# Editing a minibinder against an M67 family metallopeptidase

The target is an M67 family metallopeptidase from Acidimicrobiales.

Target sequence: MLHLDPAARDLLVAHALGGYPDEACGLLGGRVLEGLDPDGLPRATVEAFVPTRNHDASSRTYTIGPEGFLAADRQLDPLGLDQVGVAHSHTHSEAWPSETDVDKADNPLLEGWHYVIVSLRDPSPVLRSFLLAGRRVREEEVVLGRSGA

Starting binder sequence: RLAELMEEVLDGNPDKETIEEIIKELRKRKSIPFKRLKELLKEALRNNASKEEIVDIIKEFFSIF

Computed backbone of the complex, before any changes:
């Protein structure tokens, strides 16, 4: 279950639109929450989105690279936020992980990371979130939450 | 601080002190990628890994993204 701050969602969607027709990508800043959701999936907040350059410059693949990863740490660490996942856009397909997305996530270092996909195929952007550990696609609930401001 | 230390490693020739500072900074992180990297670096130091081996570990970590 992913508790997505509306400001982070809006920035992610804007970044995705700005990258069209290439895939856009970035890192999700938030907090790991204790326990599991009703479906037995990990829980996290997303309180920030850090836009990164897609070093592939491609409508089909993305690479963040060390520059983007380190820039995200510089932004998130002073806020007390951790990197809880990654987001990218699909410019011509649905918000569902491709074989390439699953292959990229198939790494023990990334176990428990949240994968947000924004599809720009349809007139209105569609955002869905997944856990991809063990090459299994498990969609998680996204709850749009307001911080108690 | 972590980002600066990692850039030093990627640019050249890290000494043991730099790697120990990276491990110290990684202890502050709760996300799985950072926890796993910390474990790999601690293991490499225990095994007297060369500077080249340590740089390769860090490069491989970044290649995942």
């Amino acid at each position: 279950m992913l508790h997505l701050d509306p400001a982070a969602r809006d920035l992610l969607v804007a970044h995705a639109l700005g990258g069209y027709p290439d895939e856009a990508c970035g890192l999700l800043g938030g907090r790991v929450l204790e326990g599991l959701d009703p479906d037995g999936l990990p829980r996290a907040t997303v309180e920030a989105f850090v836009p990164t350059r897609n070093h592939d410059a491609s409508s089909r693949t993305y690479t963040i690279g060390p520059e983007g990863f380190l820039a995200a740490d510089r932004q998130l660490d002073p806020l007390g936020l951790d990197q809880v996942g990654v987001a990218h856009s699909h410019t011509h397909s649905e918000a569902w992980p491709s074989e390439t997305d699953v292959d990229k996530a198939d790494n023990p270092l990334l176990e428990g990371w949240h994968y947000v996909i924004v599809s720009l195929r349809d007139p209105s952007p569609v955002l869905r979130s997944f856990l991809l550990a063990g090459r299994r696609v498990r969609e998680e609930e996204v709850v749009l939450g307001r911080s108690g401001a | 601080r972590l980002a600066e230390l990692m850039e030093e490693v990627l640019d050249g020739n890290p000494d043991k002190e730099t790697i120990e500072e990276i491990i110290k900074e990684l202890r502050k992180r709760k996300s799985i990628p950072f926890k796993r990297l910390k474990e790999l670096l601690k293991e490499a130091l225990r095994n007297n890994a060369s500077k080249e081996e340590i740089v390769d570990i860090i490069k491989e970590f970044f290649s995942i993204f």

All structures here are computed rather than measured, so read every effect on binding as a prediction.

## A3Q, K30V, P33W

Problem: How do these binder edits compare with the template, meaning the best design so far?

Solution: They are expected to hurt. In the template, Ala3 rests against target Leu70 and Arg74, the Lys30 backbone hydrogen-bonds to target Asp82, and Pro33 meets target Trp113. The candidate cannot be docked reliably. Bulkier side chains at 3 and 33 may crowd the interface, but no edit is isolated.

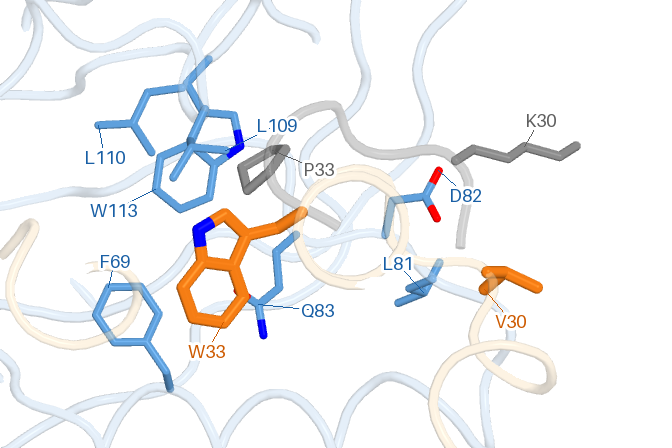
P33W and K30V near target Asp82 and Trp113, with old side chains gray, new ones orange and target residues blue. Each close-up shows one of several predicted models, with close polar atoms joined by dashes; only those that persist from model to model count as bonds in the text.

## R29F, F34N

Problem: What happens when a loop arginine becomes aromatic and a helix 3 phenylalanine becomes polar?

Solution: The modelled interface deteriorates, and the candidate's placement is uncertain. Phenylalanine cannot reproduce Arg29's salt bridges to target Asp73 and Asp77, while asparagine lacks the ring that Phe34 sets against target Phe69 and Gln83. Either could explain the result.

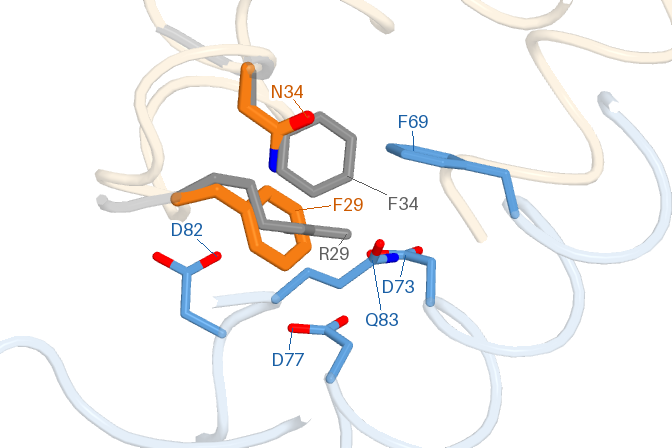
R29F and F34N, laid onto the template's pose, near target Asp73, Asp77 and Phe69.

## L10M, F62I, F65Y

Problem: What follows from these exchanges in helix 1, helix 4 and the tail?

Solution: Predicted binding is essentially unchanged, so the template stays. Met10 reaches target Pro66 better than leucine does, but Ile62 gives up target Leu70. Tyr65 keeps the ring contacts with target Phe69, Leu110 and Trp113, adding Leu27. These shifts may cancel.

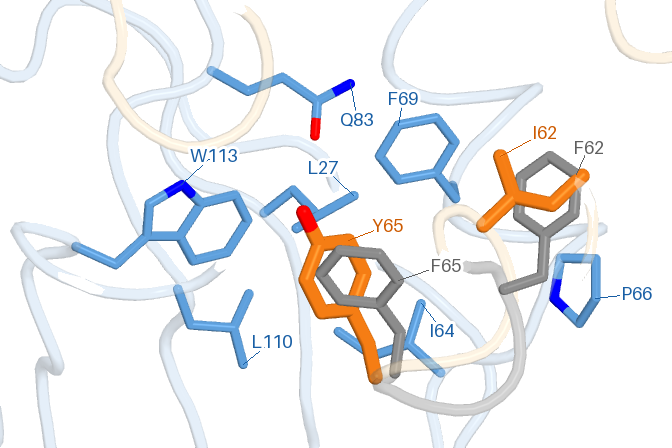
F65Y and F62I beside target Leu27, Pro66, Phe69 and Trp113.

## R29A, K30Y, I32L

Problem: How do edits around the start of helix 3 fare?

Solution: This candidate is expected to be a weaker binder, and its position is unresolved. Alanine removes the charge that pairs Arg29 with target Asp73 and Asp77, a plausible cause. However, Lys30, beside target Asp82, and Ile32, against target Glu111 and Gly112, also change.

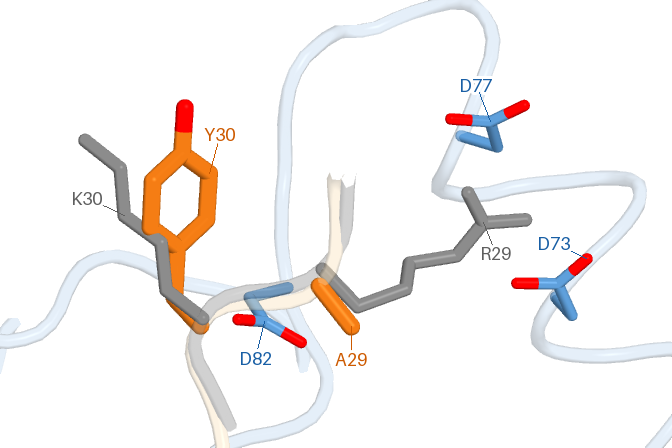
R29A and K30Y, overlaid on the template's pose, near target Asp73, Asp77 and Asp82.

## E4D, I32P, I64L

Problem: What comes of a shorter acid, a proline and an isoleucine isomer?

Solution: The result is a predicted gain, and all three edits enter the template. Asp4 forms a salt bridge with target Arg74 that Glu4 does not. Pro32 keeps target Glu111 and Gly112 and may steady the start of helix 3, where Pro33 now reaches target Leu110. Leu64 retains target Asn107, Leu109 and Leu110. Their separate contributions are unknown.

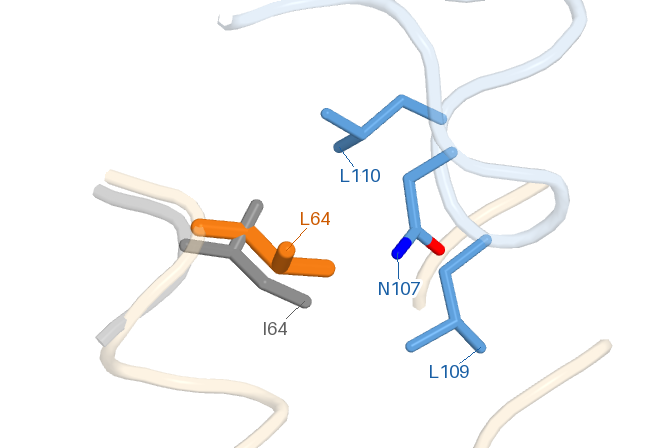
I64L beside target Asn107, Leu109 and Leu110.

## L10F, R36Y, F61M

Problem: What does redistributing aromatic rings among the helices do?

Solution: The prediction is about level, and the template stands. Phe10 settles against target Pro66. Tyr36 stays on target Leu109, trading arginine's hydrogen bond to the target Pro108 backbone for one to the Glu111 backbone. Met61 meets target Leu109 instead of Phe69. Contacts seem rearranged without net benefit.

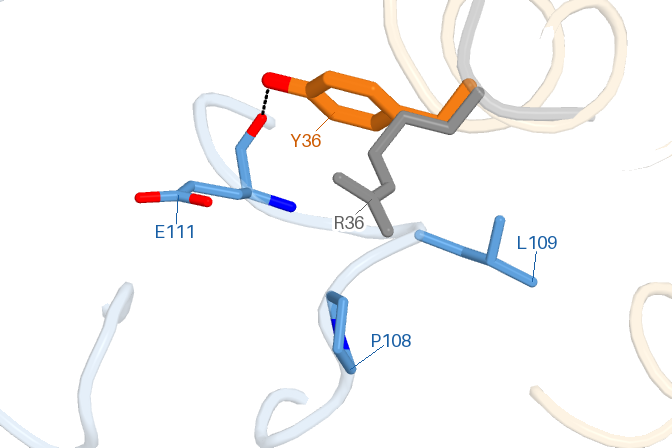
R36Y near target Pro108, Leu109 and Glu111.

## F62L, S63D

Problem: How does helix 4 respond to a smaller hydrophobic residue and a new acid?

Solution: The modelled interface improves, and both edits carry forward. Leu62 covers the same nonpolar target patch as phenylalanine: Pro66, Phe69 and Leu70. Asp63 only grazes Pro66, where serine has no lasting contact. Leucine may allow closer seating, since binder Met6 now reaches target Leu70 and Pro33 reaches target Leu109.

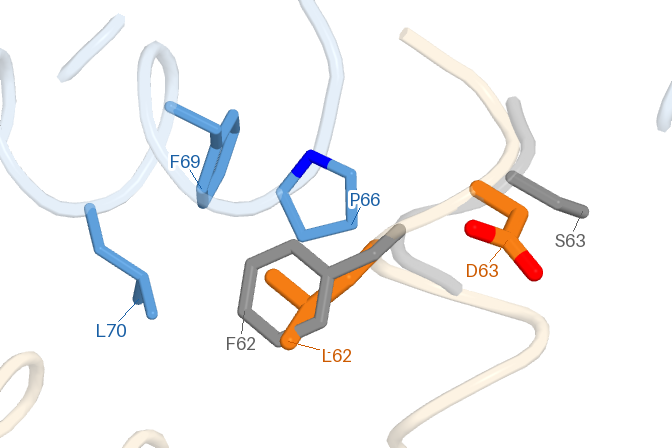
F62L and S63D by target Pro66, Phe69 and Leu70.

## L2R, F34L, F65K

Problem: What is the effect of positive side chains near both termini and leucine in helix 3?

Solution: A large predicted loss follows, with no dependable binding arrangement. Leu2 only skims target Asp73 and Asp77, but Phe34 and Phe65 both lie against target Phe69, and Phe65 also meets Leu110 and Trp113. Removing both rings and bringing a charge to this hydrophobic surface probably costs most.

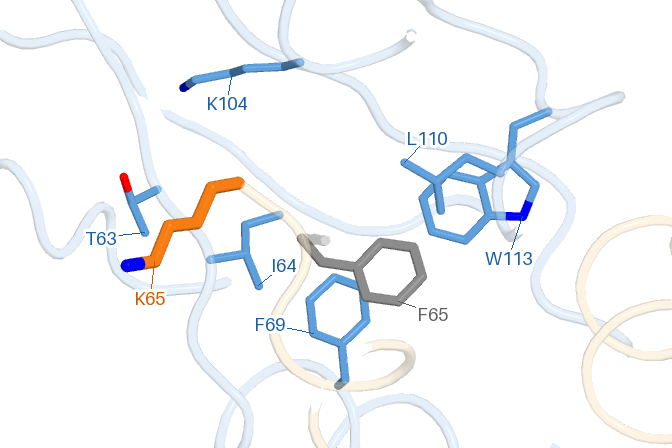
F65K near target Phe69, Leu110 and Trp113.

## R29Q, F61I, D63F

Problem: How does a neutral loop residue fare alongside two hydrophobic edits in helix 4?

Solution: The combination is predicted to diminish binding sharply. Gln29 loses the salt bridges to target Asp73 and Asp77, and binder Lys30 loses its backbone hydrogen bond to target Asp82. Ile61 still meets target Phe69 and Phe63 gains Pro66, so the loosened loop is the likelier cause.

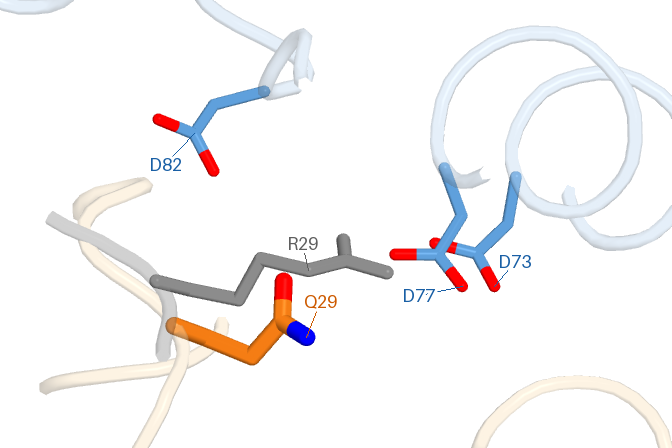
R29Q near target Asp73, Asp77 and Asp82.

## K30M, L62M, F65D

Problem: What do two methionines and a terminal aspartate do?

Solution: The modelled interface deteriorates markedly. Met30 and Met62 preserve their predecessors' contacts. Asp65, however, abandons target Phe69, Leu110 and Trp113, along with the backbone hydrogen bond to target Ile64. A small acid is a poor substitute for a ring among hydrophobic residues, making F65D the main suspect.

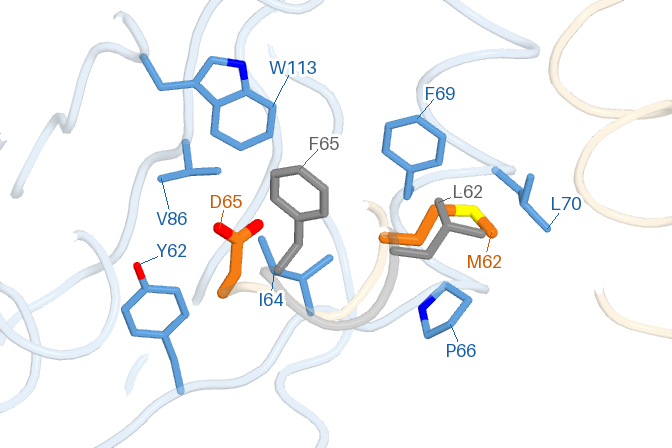
F65D and L62M near target Ile64, Pro66, Phe69 and Trp113.

## P14A, E21G, E53Q, E60N

Problem: What follows from replacing a loop proline and three helical glutamates?

Solution: These edits are expected to help, and all join the template. None of the positions contacts the target consistently, before or after, so contacts do not explain the result. Less negative charge might suit the target's acidic patches.

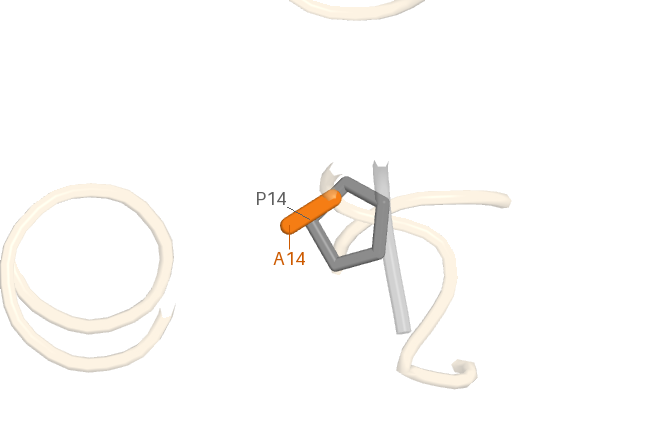
P14A, with no target residue close enough to draw.

## E7D, R36K, L62F

Problem: How do two charge-preserving edits and a return to Phe62 compare?

Solution: They give a predicted loss, and the template remains. Asp7 keeps the salt bridge to target Arg74. Lys36 stays on target Leu109 but loses Glu111 and the hydrogen bond to the Pro108 backbone. Phe62 touches the same residues as leucine, yet binder Pro33 slips off target Leu109, hinting again that leucine seats better.

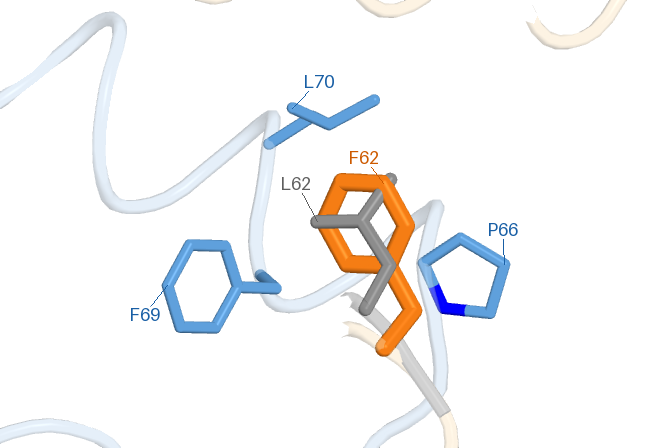
L62F against target Pro66, Phe69 and Leu70.

## R1N, A3E, P32V

Problem: What results from a more acidic N-terminus and valine in helix 3?

Solution: Expected binding hardly moves, so nothing is adopted. Glu3 forms a salt bridge with target Arg74 while binder Glu7 loses its own, apparently just exchanging partners. Position 1 stays marginal, and Val32 adds target Glu111 to proline's contact with Gly112.

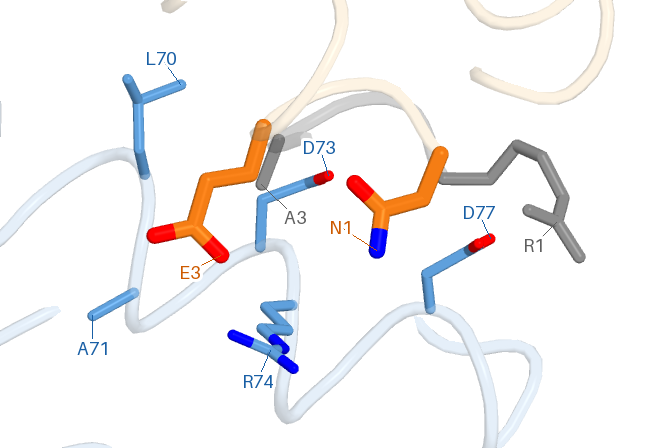
A3E and R1N near target Leu70, Arg74 and Asp77.

## D4L, P32V, L64I

Problem: How does Val32 fare alongside edits in helices 1 and 4?

Solution: The candidate is expected to be a much weaker binder. Leu4 cannot form the salt bridge to target Arg74, Ile64 loses target Asn107, and Val32 touches target Glu111 instead of Gly112. Because the previous candidate tolerates Val32, suspicion falls mainly on D4L and L64I.

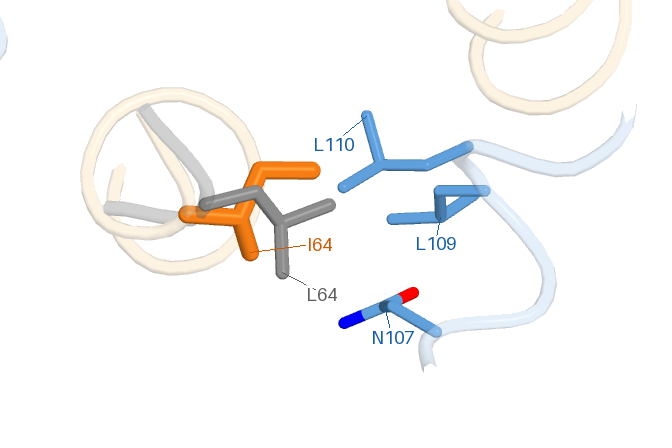
L64I near target Asn107, Leu109 and Leu110.

## E25Q, K30R, K35Q

Problem: What do glutamines in helices 2 and 3 and a loop arginine do?

Solution: Together they are predicted to boost binding, and they become part of the template. Glu25 sits close to the likewise negative target Asp77, so neutral glutamine plausibly relieves repulsion. Arg30 keeps lysine's contact with target Val32 and its backbone hydrogen bond to Asp82. Position 35 stays clear of the target.

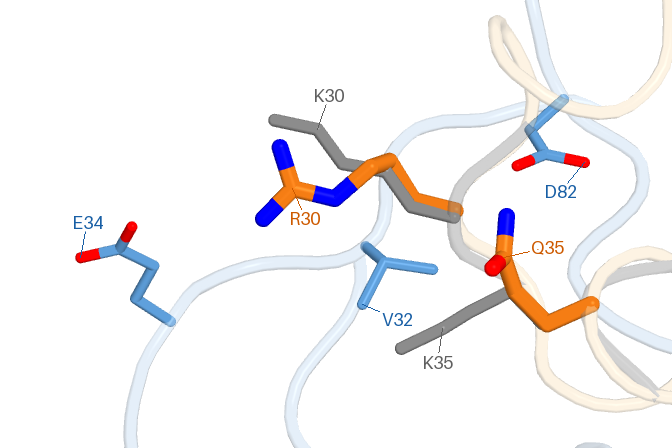
K30R and K35Q with target Val32, Glu34 and Asp82.

## I22M, K51Q

Problem: What comes of methionine in helix 2 and glutamine in helix 4?

Solution: The modelled interface is much the same, and the template is kept. Neither position engages the target persistently with either side chain, which fits the lack of effect.

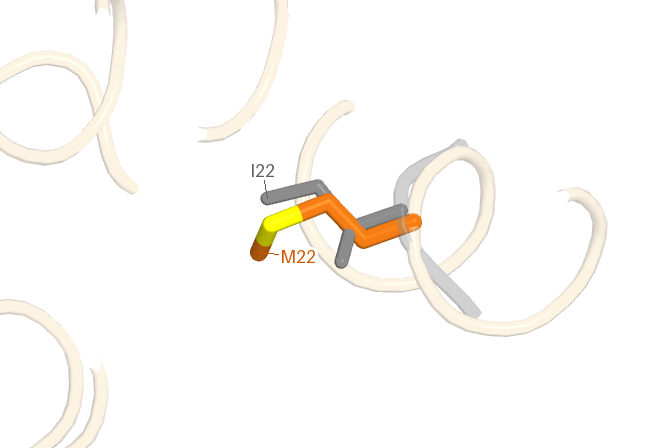
I22M, with no target residue within drawing range.

## L62E, L64K

Problem: What happens when two helix 4 leucines become charged?

Solution: The edits are expected to hurt badly. Glu62 loses target Leu70, and Lys64 loses target Leu109. Both put a charge against largely nonpolar surface, probably sacrificing water interactions without gaining an oppositely charged partner.

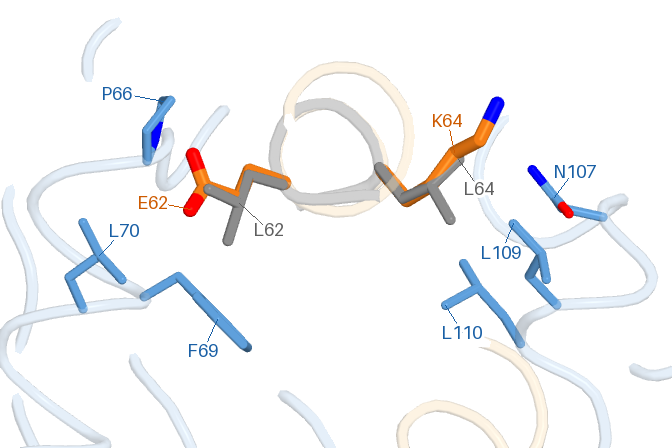
L62E and L64K near target Pro66, Phe69, Leu70 and Leu109.

## What the target wants from a binder

The best design comes from the E25Q, K30R, K35Q candidate and also carries E4D, P14A, E21G, I32P, E53Q, E60N, F62L, S63D and I64L. It has a confidently modelled interface and is expected to be a far stronger binder than the start.

Final binder sequence: RLADLMEEVLDGNADKETIEGIIKQLRKRRSPPFQRLKELLKEALRNNASKEQIVDIIKNFLDLF

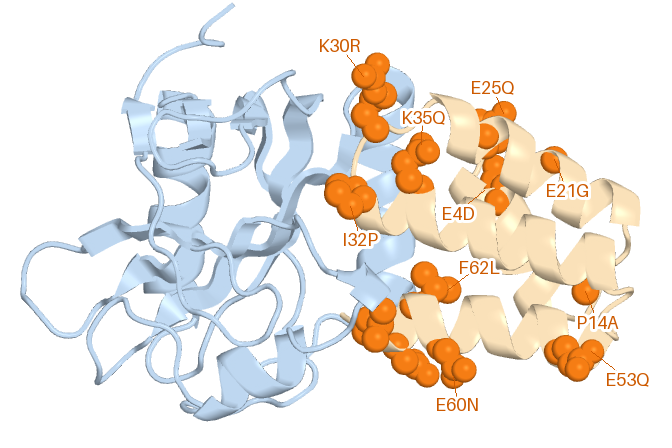
The final complex, with the target pale blue, the binder pale orange and side chains that differ from the start as orange spheres.

The predictions favor hydrophobic cover for target Pro66, Phe69, Leu70, Leu109, Leu110 and Trp113. On the binder, that means aromatic rings at 34 and 65, leucines at 62 and 64, and a nonpolar residue at 61, supported by Met6, Pro33 and Leu40.

Around this patch they favor complementary charges: binder Asp4 and Glu7 for target Arg74, binder Arg29 for target Asp73 and Asp77, and a neutral residue at binder position 25. The backbone of binder residues 30 and 31 should stay within hydrogen-bonding reach of target Asp82.

They disfavor replacing binder Arg29 or Phe34, removing the acid at 4, and putting charges at 62, 64 or 65. Since every candidate combines edits, each preference for a single position remains an inference.